Reading a nanobody interface on a phage connector protein

The surface this binder covers is a patch of helices and a neighbouring loop, with hydrophobic side chains lying beside acidic ones. It belongs to a phage gp6-like head-tail connector protein from Bacillus.

Target sequence: MLEEVKRYLRIDGDEEDQDIESFINTAKQDLIDAGVNENRLVTDLGKTAIKIIVGSLYDGEESKLSKTLLNIITKLKYCGEAP

Starting nanobody: DVQLVESGGGLVQAGGSLRVSCAASGRTSRIYLMGWFRQAPGKEREFVAAIRWSGGSTYYADSVKGRFTISRDSAKNTVYLQMNSLKPEDTAVYYCAASRFLTDDMSYREIIVSYWGQGTQVTVSS

Predicted starting complex, target first:
């Protein structure tokens, strides 16, 4: 996940790896706390949500969530409910 | 990670007033929105009011607009709901809610709640 997030954010080098891992863990926990099943976090949709949240944490713009992120979270919470 | 504790519920006569409060504790630094939902017996939980932690913008369901006022004390990490002109249909369990996700949209149907309180009963008698 770390390397995927670094590519998304266009980060070169390893100097920020620990901070980025901390942001990834924060994003995962925020999604779980909001009711997303942990098993959904490894899906492409789950990874997209994580990348968006980490980008916000990395830039320090925590008050500006997109409608796109809200729609992704809603799909993660309710799509994939079996059977 | 975040605990929400409601207080101030009770029994009140129609036309009366009641104030409920919710104290947040734990890792509160990334809570951007706090508010209230309510659930009457046999009904779905519904939005009542919310307040942005930064800037203090407030939002109300149409059914309570003009009667209820949400406010905050940032020093105490506490949100208040002043409920005036209470009606029997306001009878419900009132739940405090907090969100780590803030929407740009003024519609509160898109609020993603991260943490819920245990609820406080408000009963309005005729």

Numbering runs sequentially along each chain, with no antibody scheme. Every structure and binding outcome here is computed, and none is measured. Each mutant is made from the incumbent, the best design so far, and judged against it.

1. What do we expect from changing Ile112 to Val and Tyr115 to Phe, both in CDR3? Probably unchanged binding, so the incumbent stays. Position 112 trades the target's Leu70 for Ala34 and Leu65. Phe115, lacking a hydroxyl, loses the hydrogen bond to the target's Asp33 but still rests against it.

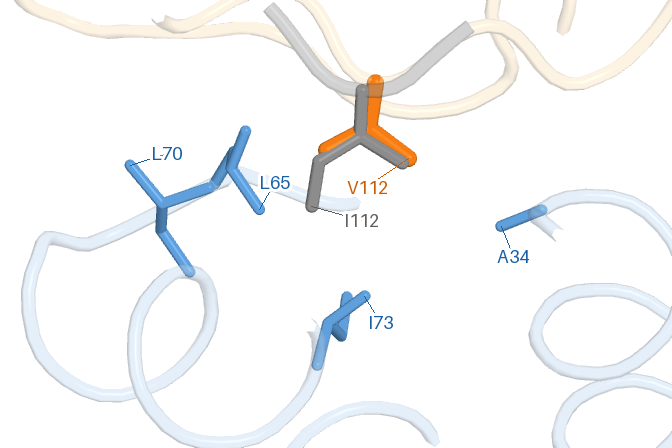
Ile112 to Val, with the old side chain gray, the new one orange and target residues Ala34, Leu65, Leu70 and Ile73 blue. In every panel, a dashed line is a polar contact in that particular model; some don't hold up in repeat predictions, and the text doesn't count them.

2. Should Asp104 to Glu with Arg109 to Trp, both in CDR3, be avoided? No, predicted binding improves, and both are kept. Their own contacts do not explain it: position 104 only grazes the target's Lys64, and 109 has no lasting partner. The benefit may be indirect, since the binder's Phe101 now reaches the target's Ala34, and its Tyr108 and Ile111 reach Leu70.

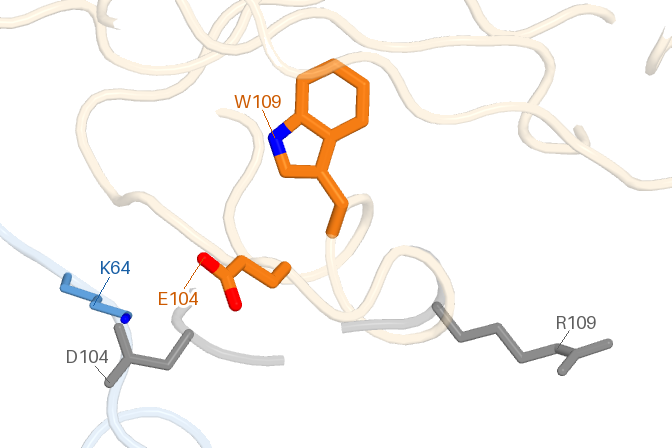
Asp104 to Glu and Arg109 to Trp, with target Lys64 and the old binder laid onto the new pose.

3. Would you call Phe101 to Trp with Tyr108 to Lys, in CDR3, a gain or a loss? A predicted gain, and the new incumbent. Trp101 keeps the target's Asp30, Ala34, Ile53 and Ile73, exchanging Ser63 and Leu69 for Leu65. Its larger ring may fill this mostly hydrophobic site better, though the credit cannot be divided. Lys108 lies against the target's Leu70 as tyrosine did, and the binder's Tyr32 gains a hydrogen bond to Glu62.

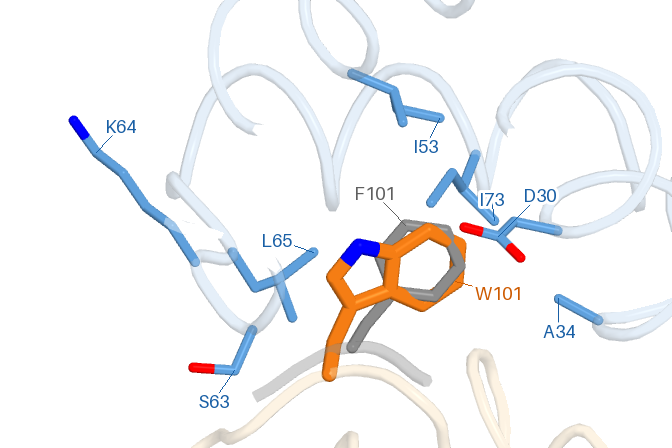
Phe101 to Trp among target Asp30, Ala34, Ile53, Leu65 and Ile73.

4. Is the binder worse after Arg30 to Leu and Tyr32 to Thr in CDR1? Yes, it is predicted to be far worse, with no reliable placement on the target. Arg30 formed salt bridges with the target's Asp30 and Glu62, which leucine cannot do. Tyr32 touched Glu62 and Ser63, and threonine has much less reach.

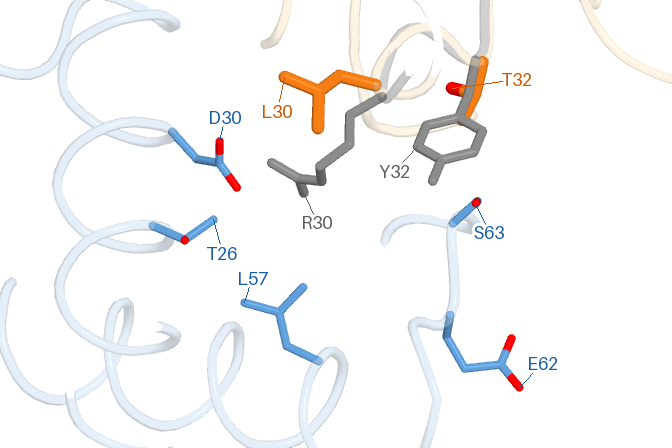
Arg30 to Leu and Tyr32 to Thr near target Asp30, Glu62 and Ser63.

5. What should come of Arg100 to Ile and Tyr115 to Trp in CDR3? Probably much weaker binding, and no trustworthy pose emerges. Arg100 paired with the target's Asp30 and Asp33, while Tyr115 hydrogen-bonded to Asp33. An uncharged isoleucine plausibly suits these acids poorly, but the bulkier tryptophan may contribute.

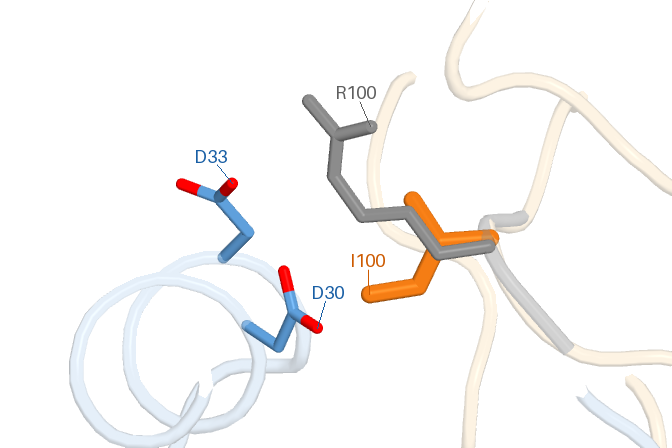
Arg100 to Ile beside target Asp30 and Asp33.

6. Should we steer clear of Tyr32 to Thr with CDR3's Ile111 to Val? Yes, predicted binding drops. Thr32 loses the target's Glu62 and merely brushes Ser63. Val111 keeps the target's Leu70, Thr74 and a backbone hydrogen bond to Lys77, but no longer reaches Tyr78. This milder loss with Thr32 suggests that replacing Arg30 added to the damage in mutant 4.

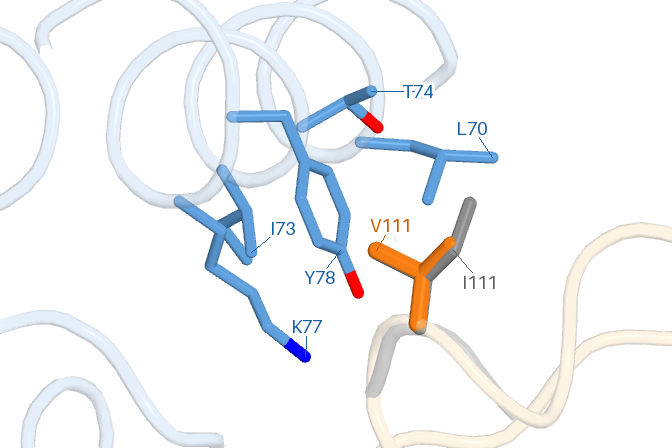
Ile111 to Val near target Leu70, Thr74, Lys77 and Tyr78.

7. Is Arg100 to Lys with Ser114 to Tyr, in CDR3, a gain or a loss? A large predicted loss, without a dependable pose. Lysine preserves the charge facing the target's Asp30 and Asp33. Suspicion therefore falls on position 114, where a small serine sat against Asp33 and a ring may not fit.

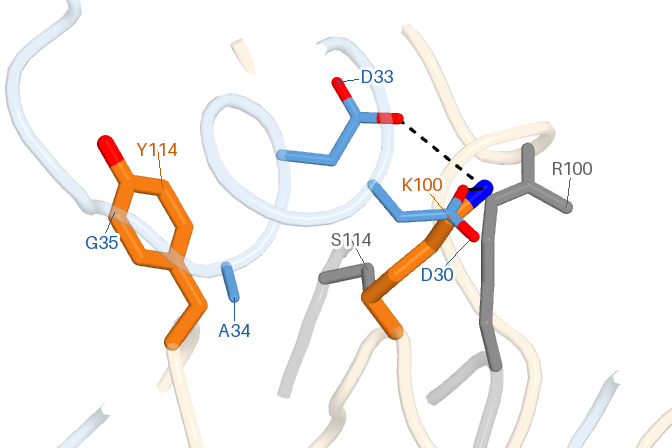
Arg100 to Lys and Ser114 to Tyr near target Asp30, Asp33, Ala34 and Gly35.

8. Do Tyr32 to Asn, Ile111 to Asn and Tyr115 to His make a worse binder? Yes, far worse by prediction, and its position becomes uncertain. The tyrosines hydrogen-bonded to the target's Glu62 and Asp33, and Ile111 covered Leu70, Thr74 and Tyr78. Polar asparagine seems ill suited to that last patch, although three changes leave the blame unassigned.

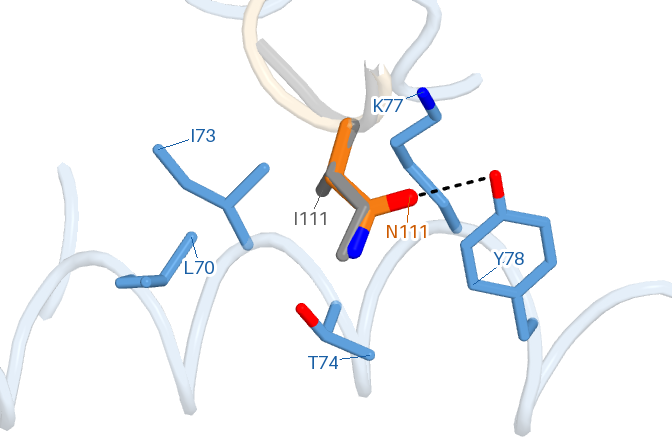
Ile111 to Asn beside target Leu70, Thr74 and Tyr78.

9. What is the likely outcome of Lys108 to Tyr and Val113 to Lys in CDR3? Probably sharply diminished binding, with no credible pose. Tyrosine at 108 sat against the target's Leu70 in an earlier incumbent, making Lys113 the stronger suspect. Val113 hardly touched the target's Asp33 and Ala34, so lost contacts explain little.

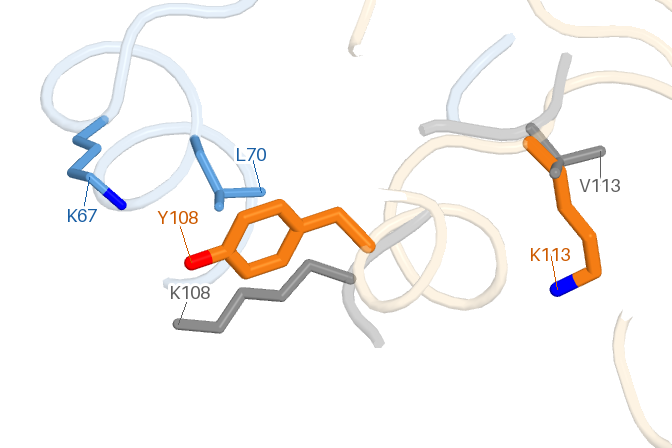
Lys108 to Tyr and Val113 to Lys, with target Lys67 and Leu70.

10. Should Tyr32 to Ile with Trp109 to Pro be avoided? Yes, predicted binding falls steeply and the pose is unresolved. Isoleucine cannot make Tyr32's hydrogen bond to the target's Glu62. Trp109 had no consistent target contact, but proline restricts the backbone and might distort CDR3.

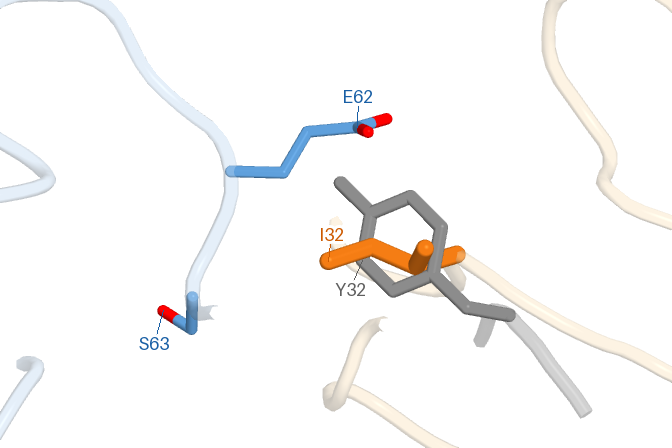
Tyr32 to Ile near target Glu62 and Ser63.

11. How would you judge Tyr32 to Leu with Tyr115 to Phe, gain or loss? A large predicted loss. Leu32 keeps the target's Ser63 but gives up Glu62, while Phe115 touches Asp33 without hydrogen bonding. Since Phe115 was tolerated in mutant 1, Leu32 looks more responsible, though the surrounding sequence has changed.

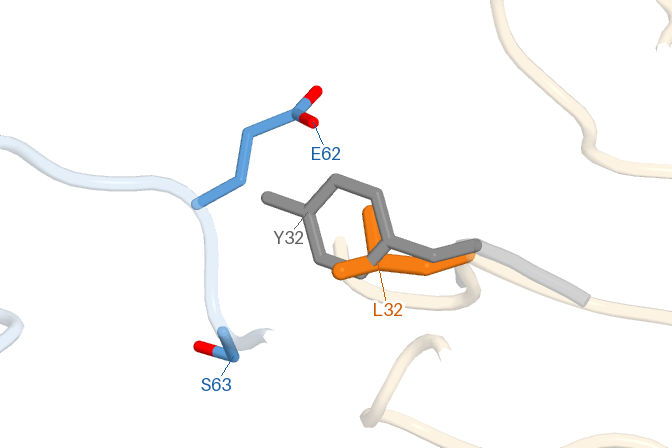
Tyr32 to Leu beside target Glu62 and Ser63.

12. Is the binder worse after Arg100 to His, Leu102 to Arg and Ser114 to Gly, all in CDR3? Yes, much worse in the prediction. His100 replaces salt bridges to the target's Asp30 and Asp33 with packing and a hydrogen bond to Asp30. Arg102 gains a salt bridge to the target's Glu62 but loses the backbone hydrogen bond to Ser63, and Gly114 only skims Asp33. The binder's Trp101 also leaves Ile73, so the new charge pair apparently cannot offset the rearrangement.

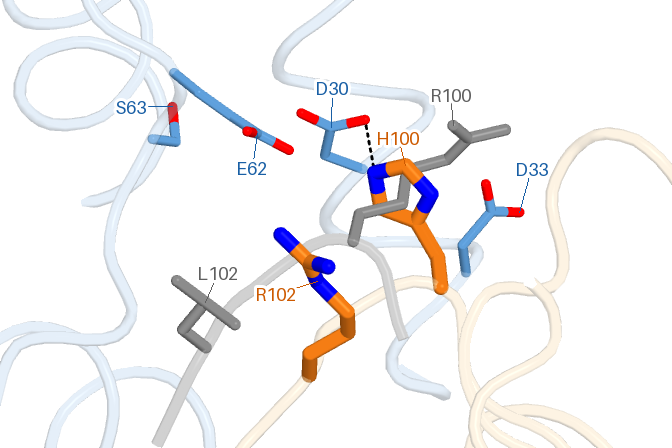
Arg100 to His and Leu102 to Arg with target Asp30, Asp33, Glu62 and Ser63.

13. What do we expect of Arg30 to Leu, Tyr32 to Glu and CDR3's Glu110 to Thr? Probably far weaker binding, with no convincing placement. Glu110 only grazed the target's Lys77. The likelier trouble is CDR1, which loses its salt bridges to the target's Asp30 and Glu62 and puts an acid where tyrosine met Glu62.

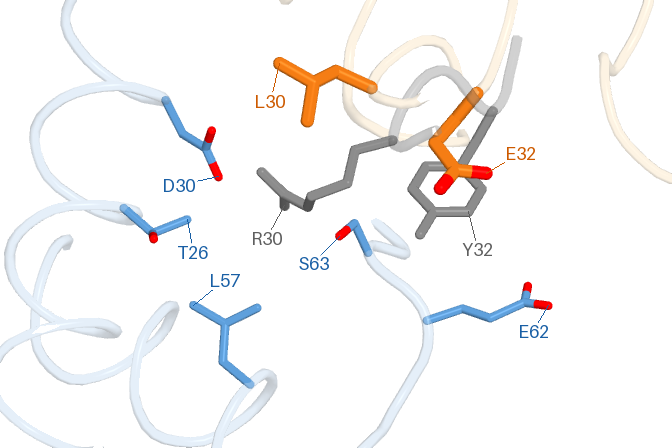
Arg30 to Leu and Tyr32 to Glu near target Asp30, Glu62 and Ser63.

14. Should Tyr32 to Trp with Trp101 to Phe be avoided? Yes, modelled binding declines. Trp32 still lies against the target's Glu62 but loses that hydrogen bond and Ser63. Phe101 keeps most of its partners, swapping the target's Leu65 for Leu69. This fits a preference for tryptophan at 101 without isolating it.

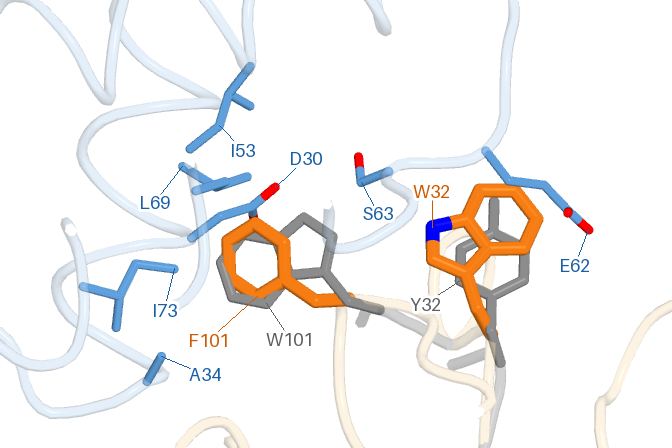
Tyr32 to Trp and Trp101 to Phe among target Asp30, Ile53, Glu62, Leu69 and Ile73.

15. Is Trp101 to Val with Ile111 to Gly a gain or a loss? A heavy predicted loss, with no reliable pose. Valine is probably too small to span the target's Ala34, Ile53, Leu65 and Ile73, and glycine has no side chain to cover Leu70, Thr74 and Tyr78.

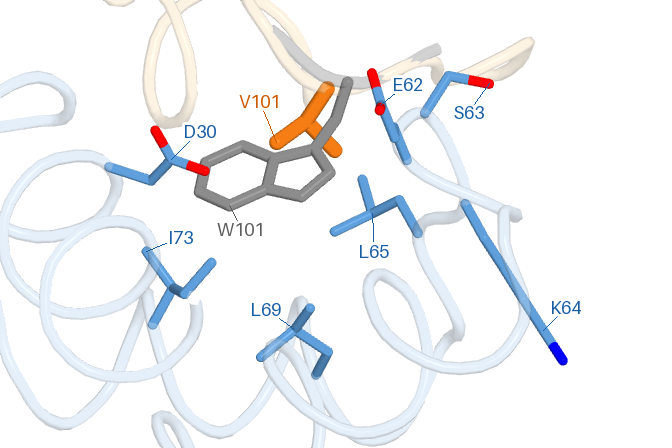
Trp101 to Val, laid onto the earlier design's pose, with target Asp30, Leu65, Leu69 and Ile73.

16. Do Arg100 to Lys and Tyr115 to Lys leave a worse binder? No, it is predicted to bind about the same, and the incumbent stands. Lys100 keeps both salt bridges to the target's Asp30 and Asp33, strengthening the case against Tyr114 in mutant 7. Lys115 holds no steady contact, so tyrosine's bond to Asp33 seems dispensable here.

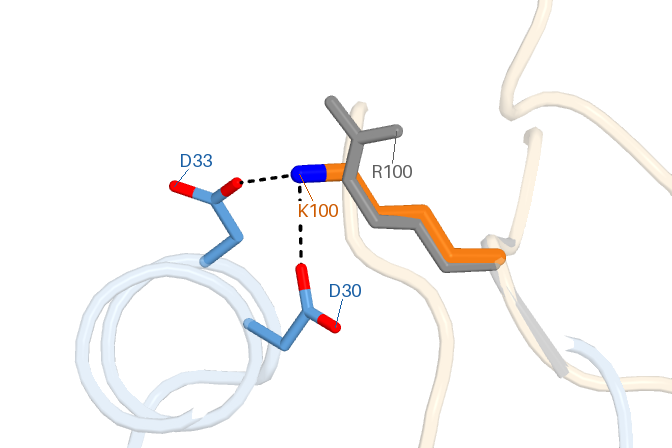
Arg100 to Lys beside target Asp30 and Asp33.

17. What should come of Tyr32 to Pro, CDR2's Gly55 to Asp and Leu102 to Asp? Probably improved binding, and all three are kept. Pro32 retains only the target's Ser63, Asp102 preserves the backbone hydrogen bond to it, and Asp55 has no regular partner. The binder's Arg30 now lies against Glu62 and hydrogen-bonds to its backbone, and Trp101 adds Leu31, though Arg100 loses its salt bridge to Asp30. Proline may shape CDR1 favourably, but no single mutation can claim the gain.

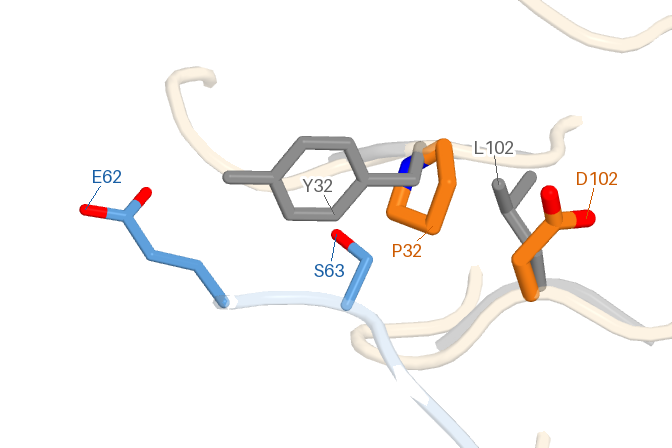
Tyr32 to Pro and Leu102 to Asp beside target Glu62 and Ser63.

Mutant 17 is the best overall, carrying the mutations from mutants 2 and 3 as well as its own. It is predicted to bind far better than the start, with a confidently modelled interface.

Final sequence: DVQLVESGGGLVQAGGSLRVSCAASGRTSRIPLMGWFRQAPGKEREFVAAIRWSDGSTYYADSVKGRFTISRDSAKNTVYLQMNSLKPEDTAVYYCAASRWDTEDMSKWEIIVSYWGQGTQVTVSS

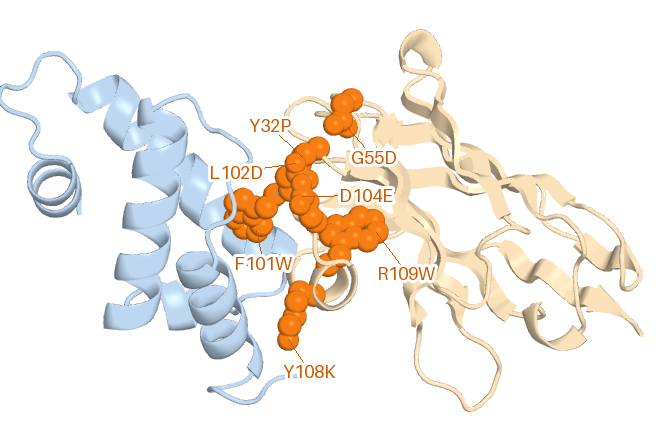
The final complex, with the target pale blue, the binder pale orange and side chains that differ from the start as orange spheres.

So what does this target want? The predictions favor a large aromatic at binder position 101, preferably tryptophan, against the target's Leu31, Ala34, Ile53, Leu65 and Ile73. They favor arginine at 30 and arginine or lysine at 100, facing the target's acids. Hydrophobic residues at 111 and 112 cover Leu70 and Leu65, while the backbones of 102 and 111 bond to Ser63 and Lys77. Position 32 does best with tyrosine or, alongside Asp55 and Asp102, proline, and 115 is more forgiving.

The predictions argue against removing the positive charge at 30 or 100, shrinking 101 or 111, and placing lysine at 113 or a bulky ring at 114. Because every mutant combines changes, these preferences remain inferences.